Editing a minibinder against a Spirabiliibacterium DUF4878 protein

The starting design is a helical minibinder of 93 residues that lays its first helix across the strands of its target, a DUF4878 domain-containing protein from Spirabiliibacterium. All structures and outcomes here are computed predictions rather than measurements, and real binding may differ.

Target sequence: MKKLFALCLALFTLAACGGGDDNTPENAATAYVQAMYQGDVDRAVKLVYLSEKDKQQAGINDLVRGKLAESAQANKARAEQKGGLKAIYHEETIYYDEQDKNRANVRLKVELKKAEPEMADIRVIKTDDGWKVKL

Starting binder sequence: SRLARYPFSYRERAYVGFLKDAVEDFVLDGEDESALRTILKKLAKEFPSEEEFIEFVRDFVEEFRDYLEEQGVDPAELVEEAKEVLREVARSR

Computed backbone of the complex, before any changes:
């Protein structure tokens, strides 16, 4: 059953990332961009790809959070200045290799309430834990 | 101002990601140029001209010089691979 998706609000459970069969390149990219535009750096970090070597590194999540913090604050501030985030639409997904669809570029249109839309291009890779964003 | 995110056009932004993936594969595959050239050849066909493709690759190596150095890839060699791809594409037309 997929009811556990709602429980993944948390910040409280390591199993929160067991989102299951709904995890697509488009969903991962959209969740990442939404988190960044809302300034939710902790959620954005959980969507970032870590290699096996990275996963063994103590403090890796704090390192990635530090790398994202400036961009997330800039995105949030810009969105607030322009009336707030209105919607995120999927424009296009292009796979790196059509014969092995484990990497893609997802293009999203980010609508702000009082401005022209912004474009985001998000590099994603399929992992055992679902699709993740490559920085 | 100078804090603009990229020198890349709307069309080019997707190709930045693919070129990063190609560089990373090239490094992981023991610097096998054939895989890198395959992606560069695909990208070259997406540009309206050879000049625009080469300018894109030059913009990429300038914007991501530190990234390329961390990967152990010489920025000048990447530009030369792109030029060789264009010669190969021109011969096959």
């Amino acid at each position: 059953m997929k009811k556990l998706f709602a429980l993944c609000l948390a910040l409280f459970t390591l199993a929160a990332c067991g989102g299951g069969d709904d995890n697509t390149p488009e969903n991962a990219a959209t969740a990442y961009v939404q988190a960044m535009y809302q300034g939710d750096v902790d959620r954005a970090v959980k969507l970032v790809y870590l290699s096996e070597k990275d996963k063994q590194q103590a403090g890796i999540n704090d390192l990635v959070r530090g790398k994202l913090a400036e961009s997330a604050q800039a995105n949030k501030a810009r969105a607030e200045q322009k009336g707030g985030l209105k919607a995120i639409y999927h424009e296009e997904t292009i796979y790196y290799d059509e014969q092995d669809k484990n990497r893609a570029n997802v293009r999203l249109k980010v609508e702000l309430k009082k401005a022209e839309p912004e474009m985001a291009d998000i590099r994603v890779i399929k992992t055992d834990d679902g699709w993740k964003v490559k920085l | 101002s100078r804090l603009a995110r990229y020198p890349f056009s709307y069309r080019e932004r997707a190709y930045v990601g693919f070129l990063k993936d190609a560089v990373e594969d090239f490094v992981l595959d023991g610097e096998d140029e054939s895989a890198l050239r395959t992606i560069l050849k695909k990208l070259a066909k997406e540009f309206p001209s050879e000049e625009e493709f080469i300018e894109f690759v030059r913009d990429f190596v300038e914007e991501f010089r530190d990234y390329l150095e961390e990967q152990g890839v010489d920025p000048a060699e990447l530009v030369e691979e792109a030029k060789e791809v264009l010669r190969e594409v021109a011969r096959s037309r």

Early in helix 1, binder Y10 and R13 rest against target M119, and the Y10 backbone hydrogen bonds to target R107. Midway along, binder F18 covers target I94, Y95, Y96 and N105, while I39 of helix 2 also meets Y96, a loop residue. Farther on, the binder's acidic D21, E24 and D25 form salt bridges with a basic patch made of target R103, R123 and K134. Each trial edits the binder and is compared with the baseline, the best design so far.

What happens when E24→D shortens one of those acids? The design ranks worse. The glutamate bridges target R123 and K134, whereas the aspartate variant cannot be placed on the target with confidence. Since the charge is unchanged, the lost reach may be what matters.

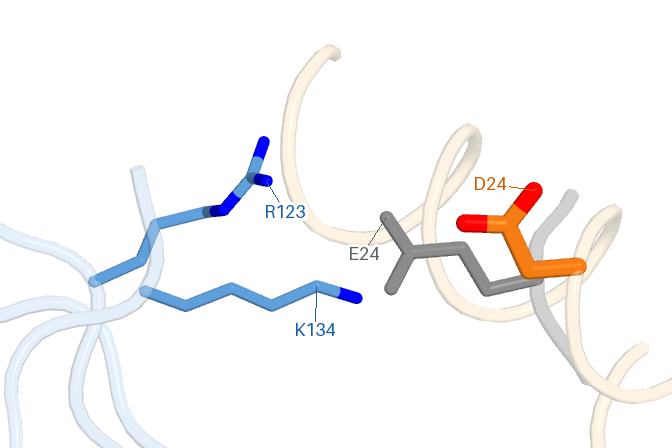
Binder E24→D beside target R123 and K134, with the old side chain gray, the new one orange and target residues blue. Each close-up shows one of several predicted models, with close polar atoms joined by dashes; only those that persist from model to model count as bonds in the text.

How does D25→N fare, one position along? It ranks far worse. Binder D25 hydrogen bonds to target Y96 and pairs with target R103. Asparagine has nearly the same shape but no charge, so losing the salt bridge is a likely cause, although the variant's placement is uncertain.

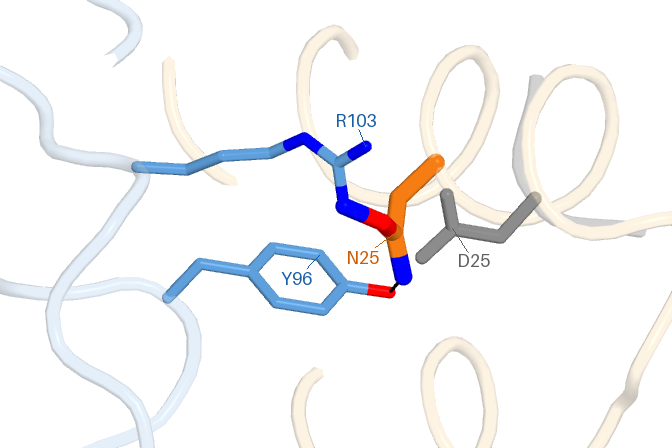
Binder D25→N with target Y96 and R103.

What does E24→I do? It is expected to reduce affinity greatly. A branched hydrocarbon replaces the carboxylate that pairs with target R123 and K134, and no reliable complex emerges. Isoleucine presumably offers those positive groups little in exchange.

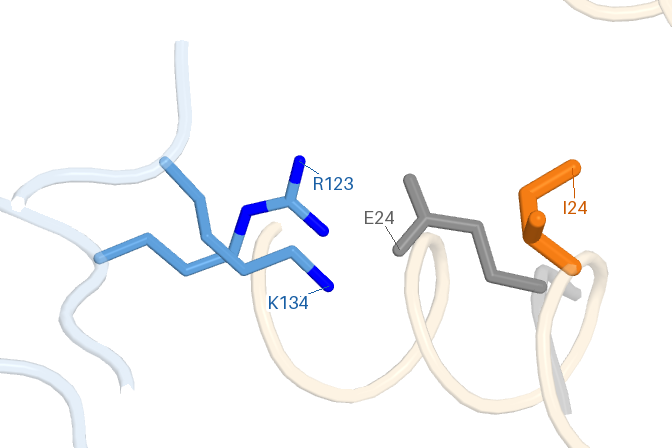
Binder E24→I, overlaid on the baseline pose, near target R123 and K134.

And E24→M at the same position? This too ranks far worse, so the starting design remains the baseline. Methionine is long and flexible but cannot form glutamate's salt bridges, and the binder's position is again unclear. Both neutral replacements cost more than aspartate does, suggesting that charge matters most here and reach comes second.

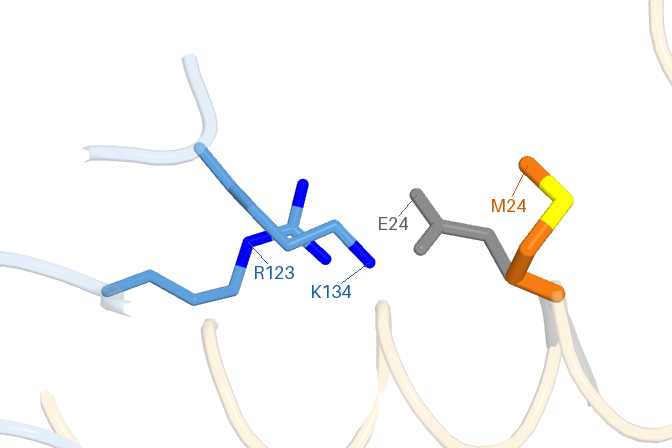
Binder E24→M, overlaid on the baseline pose, near target R123 and K134.

In the middle of helix 1, what comes of F18→I? The edit ranks worse. Phenylalanine spreads over target I94, Y95, Y96 and N105, while the isoleucine variant has no dependable fit. Isoleucine is also hydrophobic, but being shorter and branched near the backbone, it may cover this surface poorly.

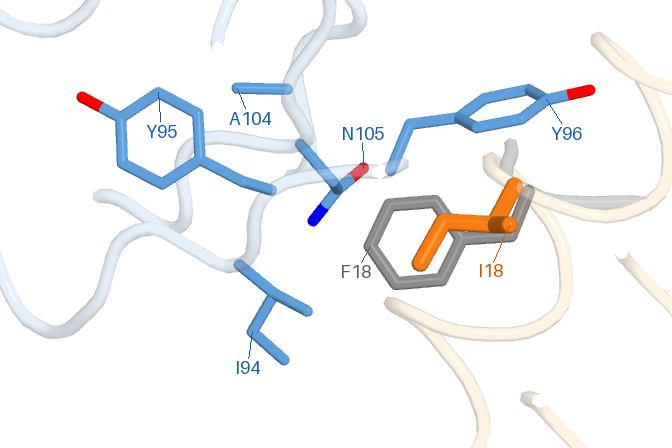
Binder F18→I among target I94, Y95, Y96, A104 and N105.

What is the effect of R13→S? Affinity is expected to fall. The binder's arginine lies against target M119 and D121, and serine is probably too short to do likewise, though the prediction is too unsure to show its contacts.

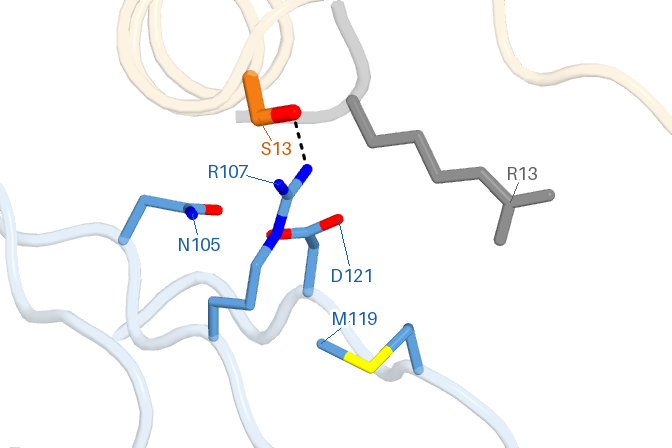
Binder R13→S with target N105, R107, M119 and D121.

Over on helix 2, how does K42→R compare? It ranks better and enters the baseline. Lysine only grazes target Y95 and Y96, but arginine hydrogen bonds to the Y96 backbone, and binder D21 gains contact with target R103. With the charge unchanged, the benefit plausibly comes from arginine's longer reach and its broad group of hydrogen bond donors.

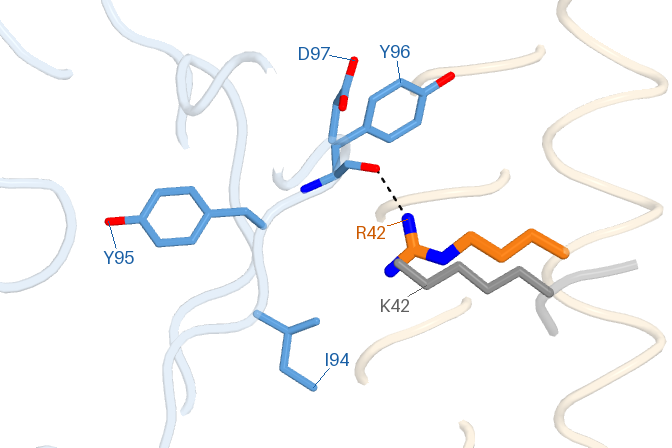
Binder K42→R beside target I94, Y95, Y96 and D97.

What if R11→L, A14→W and K20→L arrive together? The combination ranks far worse. In the baseline, binder R11 forms a salt bridge with target E92, K20 leans on target R123, and A14 lightly brushes the strands. The leucines remove charges, and tryptophan may be too bulky for the space beneath the helix. Without a trustworthy structure or separate trials, no single edit can be blamed.

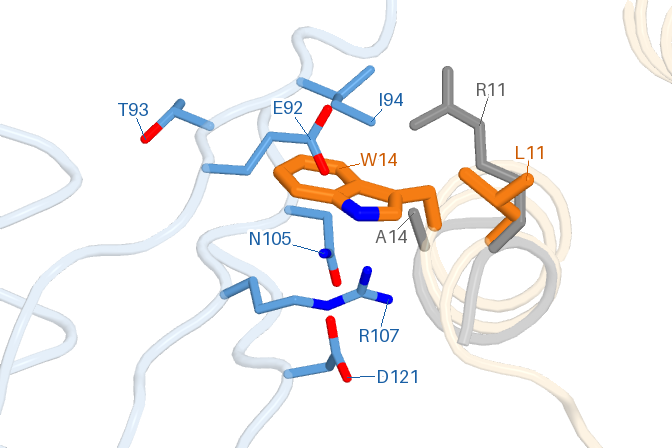
Binder A14→W and R11→L, overlaid on the baseline pose, near target E92, I94, N105, R107 and D121.

Where does G17→S leave the design? It is expected to enhance affinity, and the serine is carried forward. Glycine scarcely meets target R123, whereas serine rests against both R123 and target N105 and hydrogen bonds to the latter. Binder A14 also settles against N105, while R11 loses its salt bridge to target E92. A small polar side chain seems to fill unused room between helix and strands.

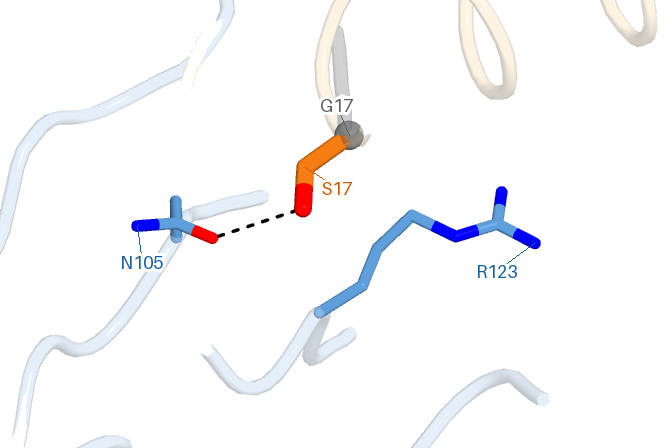
Binder G17→S with target N105 and R123.

How do R11→Q, K20→G and D21→A perform as a set? They rank far worse. Binder R11 has little contact at this stage, but K20 touches target R123, and D21 lies against target Y96 and R103 while bridging R123 and K134. Losing that acid could be costly, and glycine could loosen the helix. The variant has no convincing placement, and these effects cannot be separated.

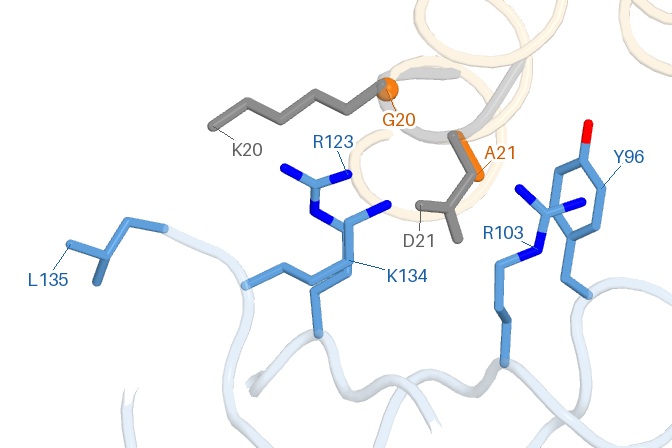
Binder D21→A and K20→G, overlaid on the baseline pose, near target Y96, R103, R123 and K134.

What follows from A22→V? A large drop in affinity is expected. The binder's alanine sits against target Y96, and with valine the complex becomes uncertain. The extra methyl groups may crowd the ring, and valine also suits a helix less well.

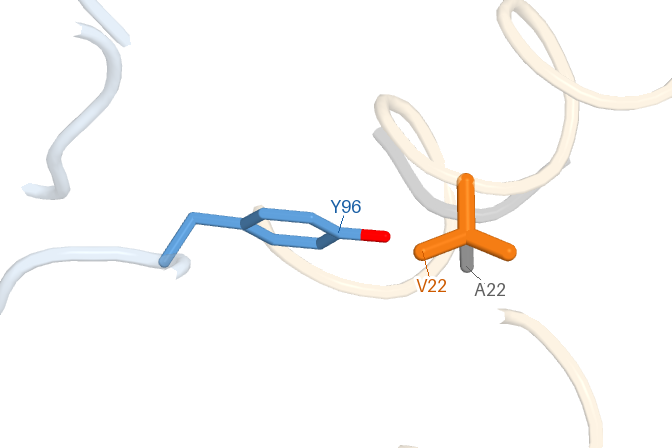
Binder A22→V, overlaid on the baseline pose, beside target Y96.

How does the design respond to R42→Y? It ranks far worse. Arginine supplies the hydrogen bond to the backbone of target Y96. A rigid tyrosine ring probably cannot present a donor in the same way, though there is no reliable pose to confirm this.

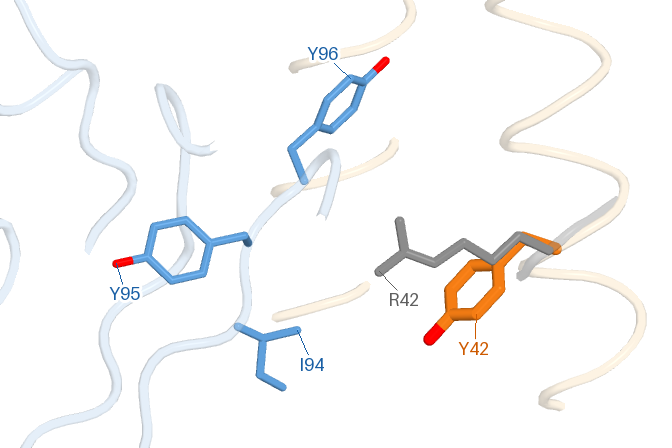
Binder R42→Y, overlaid on the baseline pose, near target I94, Y95 and Y96.

What about combining F18→M, S34→T and Q71→L? This trial ranks better, and all three edits join the baseline. Phenylalanine by now touches target I94, Y95 and Y96, while methionine touches I94, Y96 and N105, perhaps helped by its flexibility. Binder Y10 gains a hydrogen bond and packing with target E91, and R13 shifts from target D121 to M119. Binder A14 and S17 lose their packing against N105, although the serine keeps its hydrogen bond. Positions 34 in helix 2 and 71 in helix 3 have no lasting target contact before or after, but they could affect the fold, so the credit belongs to the set.

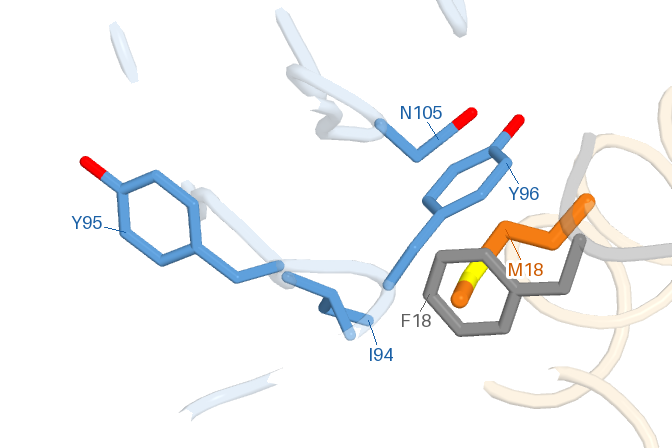
Binder F18→M among target I94, Y95, Y96 and N105.

What does D25→G bring? It is expected to reduce affinity sharply. The aspartate now bridges target R103 and K134, and glycine keeps no steady contact. Binder E31 picks up R103, and D21 switches its salt bridge from R103 to target R123. Binder S17 also loses its bond to target N105, and Y10 its packing against target E91. Together with the asparagine trial, this suggests that position 25 needs its own negative charge.

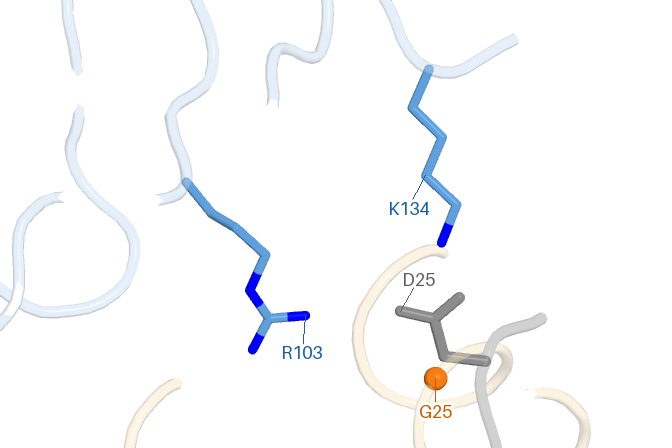
Binder D25→G with target R103 and K134.

How does S17→N turn out? The variant ranks far worse. Asparagine still hydrogen bonds to target N105, but it only rests against target R123, to which the serine residue makes a backbone hydrogen bond. Binder Y10 loses target E91 and R13 loses target M119, despite added contacts at binder A14 and D21. The larger side chain may nudge the helix out of its seat.

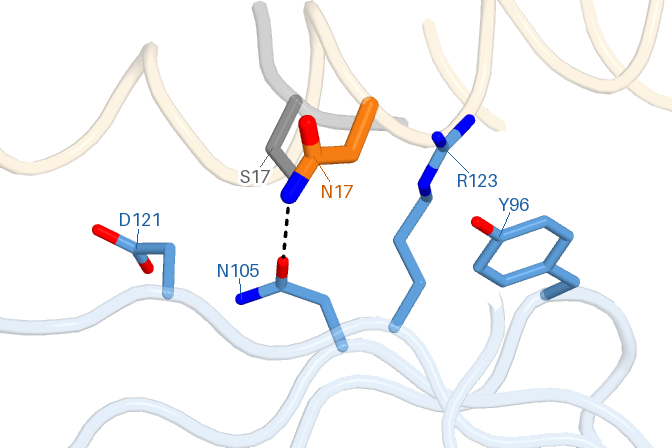
Binder S17→N with target Y96, N105, D121 and R123.

What does R42→Y do on the present baseline? Once more it ranks far worse. Arginine here hydrogen bonds to the backbone of target Y95, lies against Y96 and forms a salt bridge with target E98. The tyrosine variant cannot be positioned reliably, and its neutral ring is unlikely to fill all those roles.

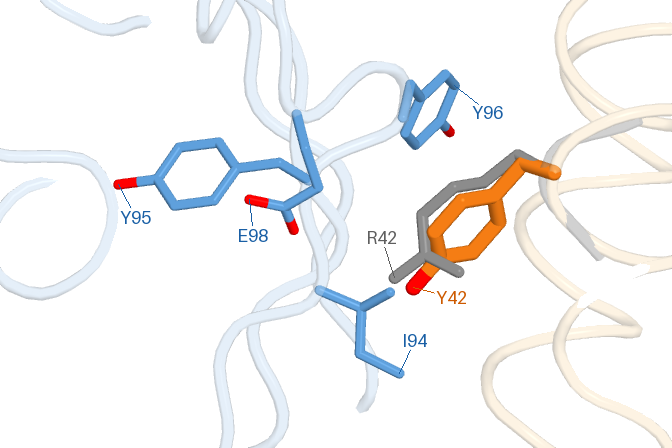
Binder R42→Y, overlaid on the baseline pose, near target I94, Y95, Y96 and E98.

And if S17→G restores the starting residue? Predicted affinity is greatly reduced, so serine stays. Glycine loses the hydrogen bonds to target N105 and R123 and merely skims target Y96 and R123. Binder D21 gains a salt bridge to R123, but Y10 and R13 lose packing against target E91 and M119, respectively. With glycine apparently too small and asparagine too large, serine seems well matched to this gap.

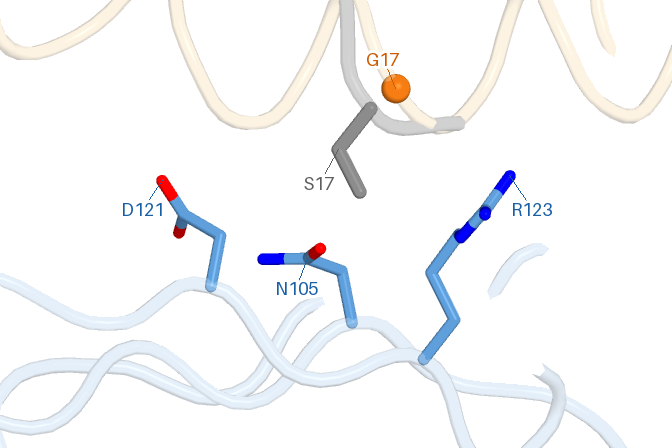
Binder S17→G with target N105, D121 and R123.

The best design overall carries G17→S, F18→M, S34→T, K42→R and Q71→L. It ranks far better than the start, and its interface is predicted with confidence.

Final binder sequence: SRLARYPFSYRERAYVSMLKDAVEDFVLDGEDETALRTILKRLAKEFPSEEEFIEFVRDFVEEFRDYLEELGVDPAELVEEAKEVLREVARSR

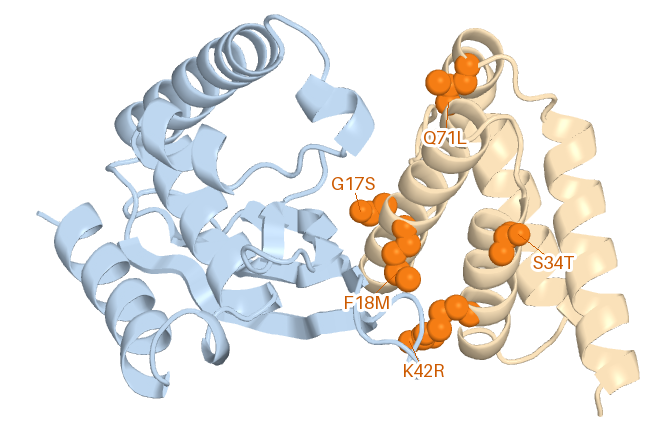
The final complex, with the target pale blue, the binder pale orange and side chains that differ from the start as orange spheres.

The predictions favor a binder that presents acids to target R103, R123 and K134. Binder D21 and D25 make the final salt bridges there, and glutamate is preferred at 24 in the starting design, although it is not among the final contacts. Around target I94 and Y96, they favor a sizeable hydrophobic residue at binder position 18, methionine or phenylalanine, with a small alanine at 22 and I39 alongside. Arginine at 42 reaches the target's backbone and E98, and serine at 17 supplies a compact partner for target N105. Binder Y10, R11, R13 and Y15 complete the interface along the strands.

The predictions disfavor neutral residues at binder positions 24 and 25, side chains branched near the backbone at 18 and 22, serine at 13, tyrosine at 42, and either glycine or asparagine at 17. Tryptophan at 14 and the loss of K20 or D21 also call for caution, though that evidence comes only from combined edits.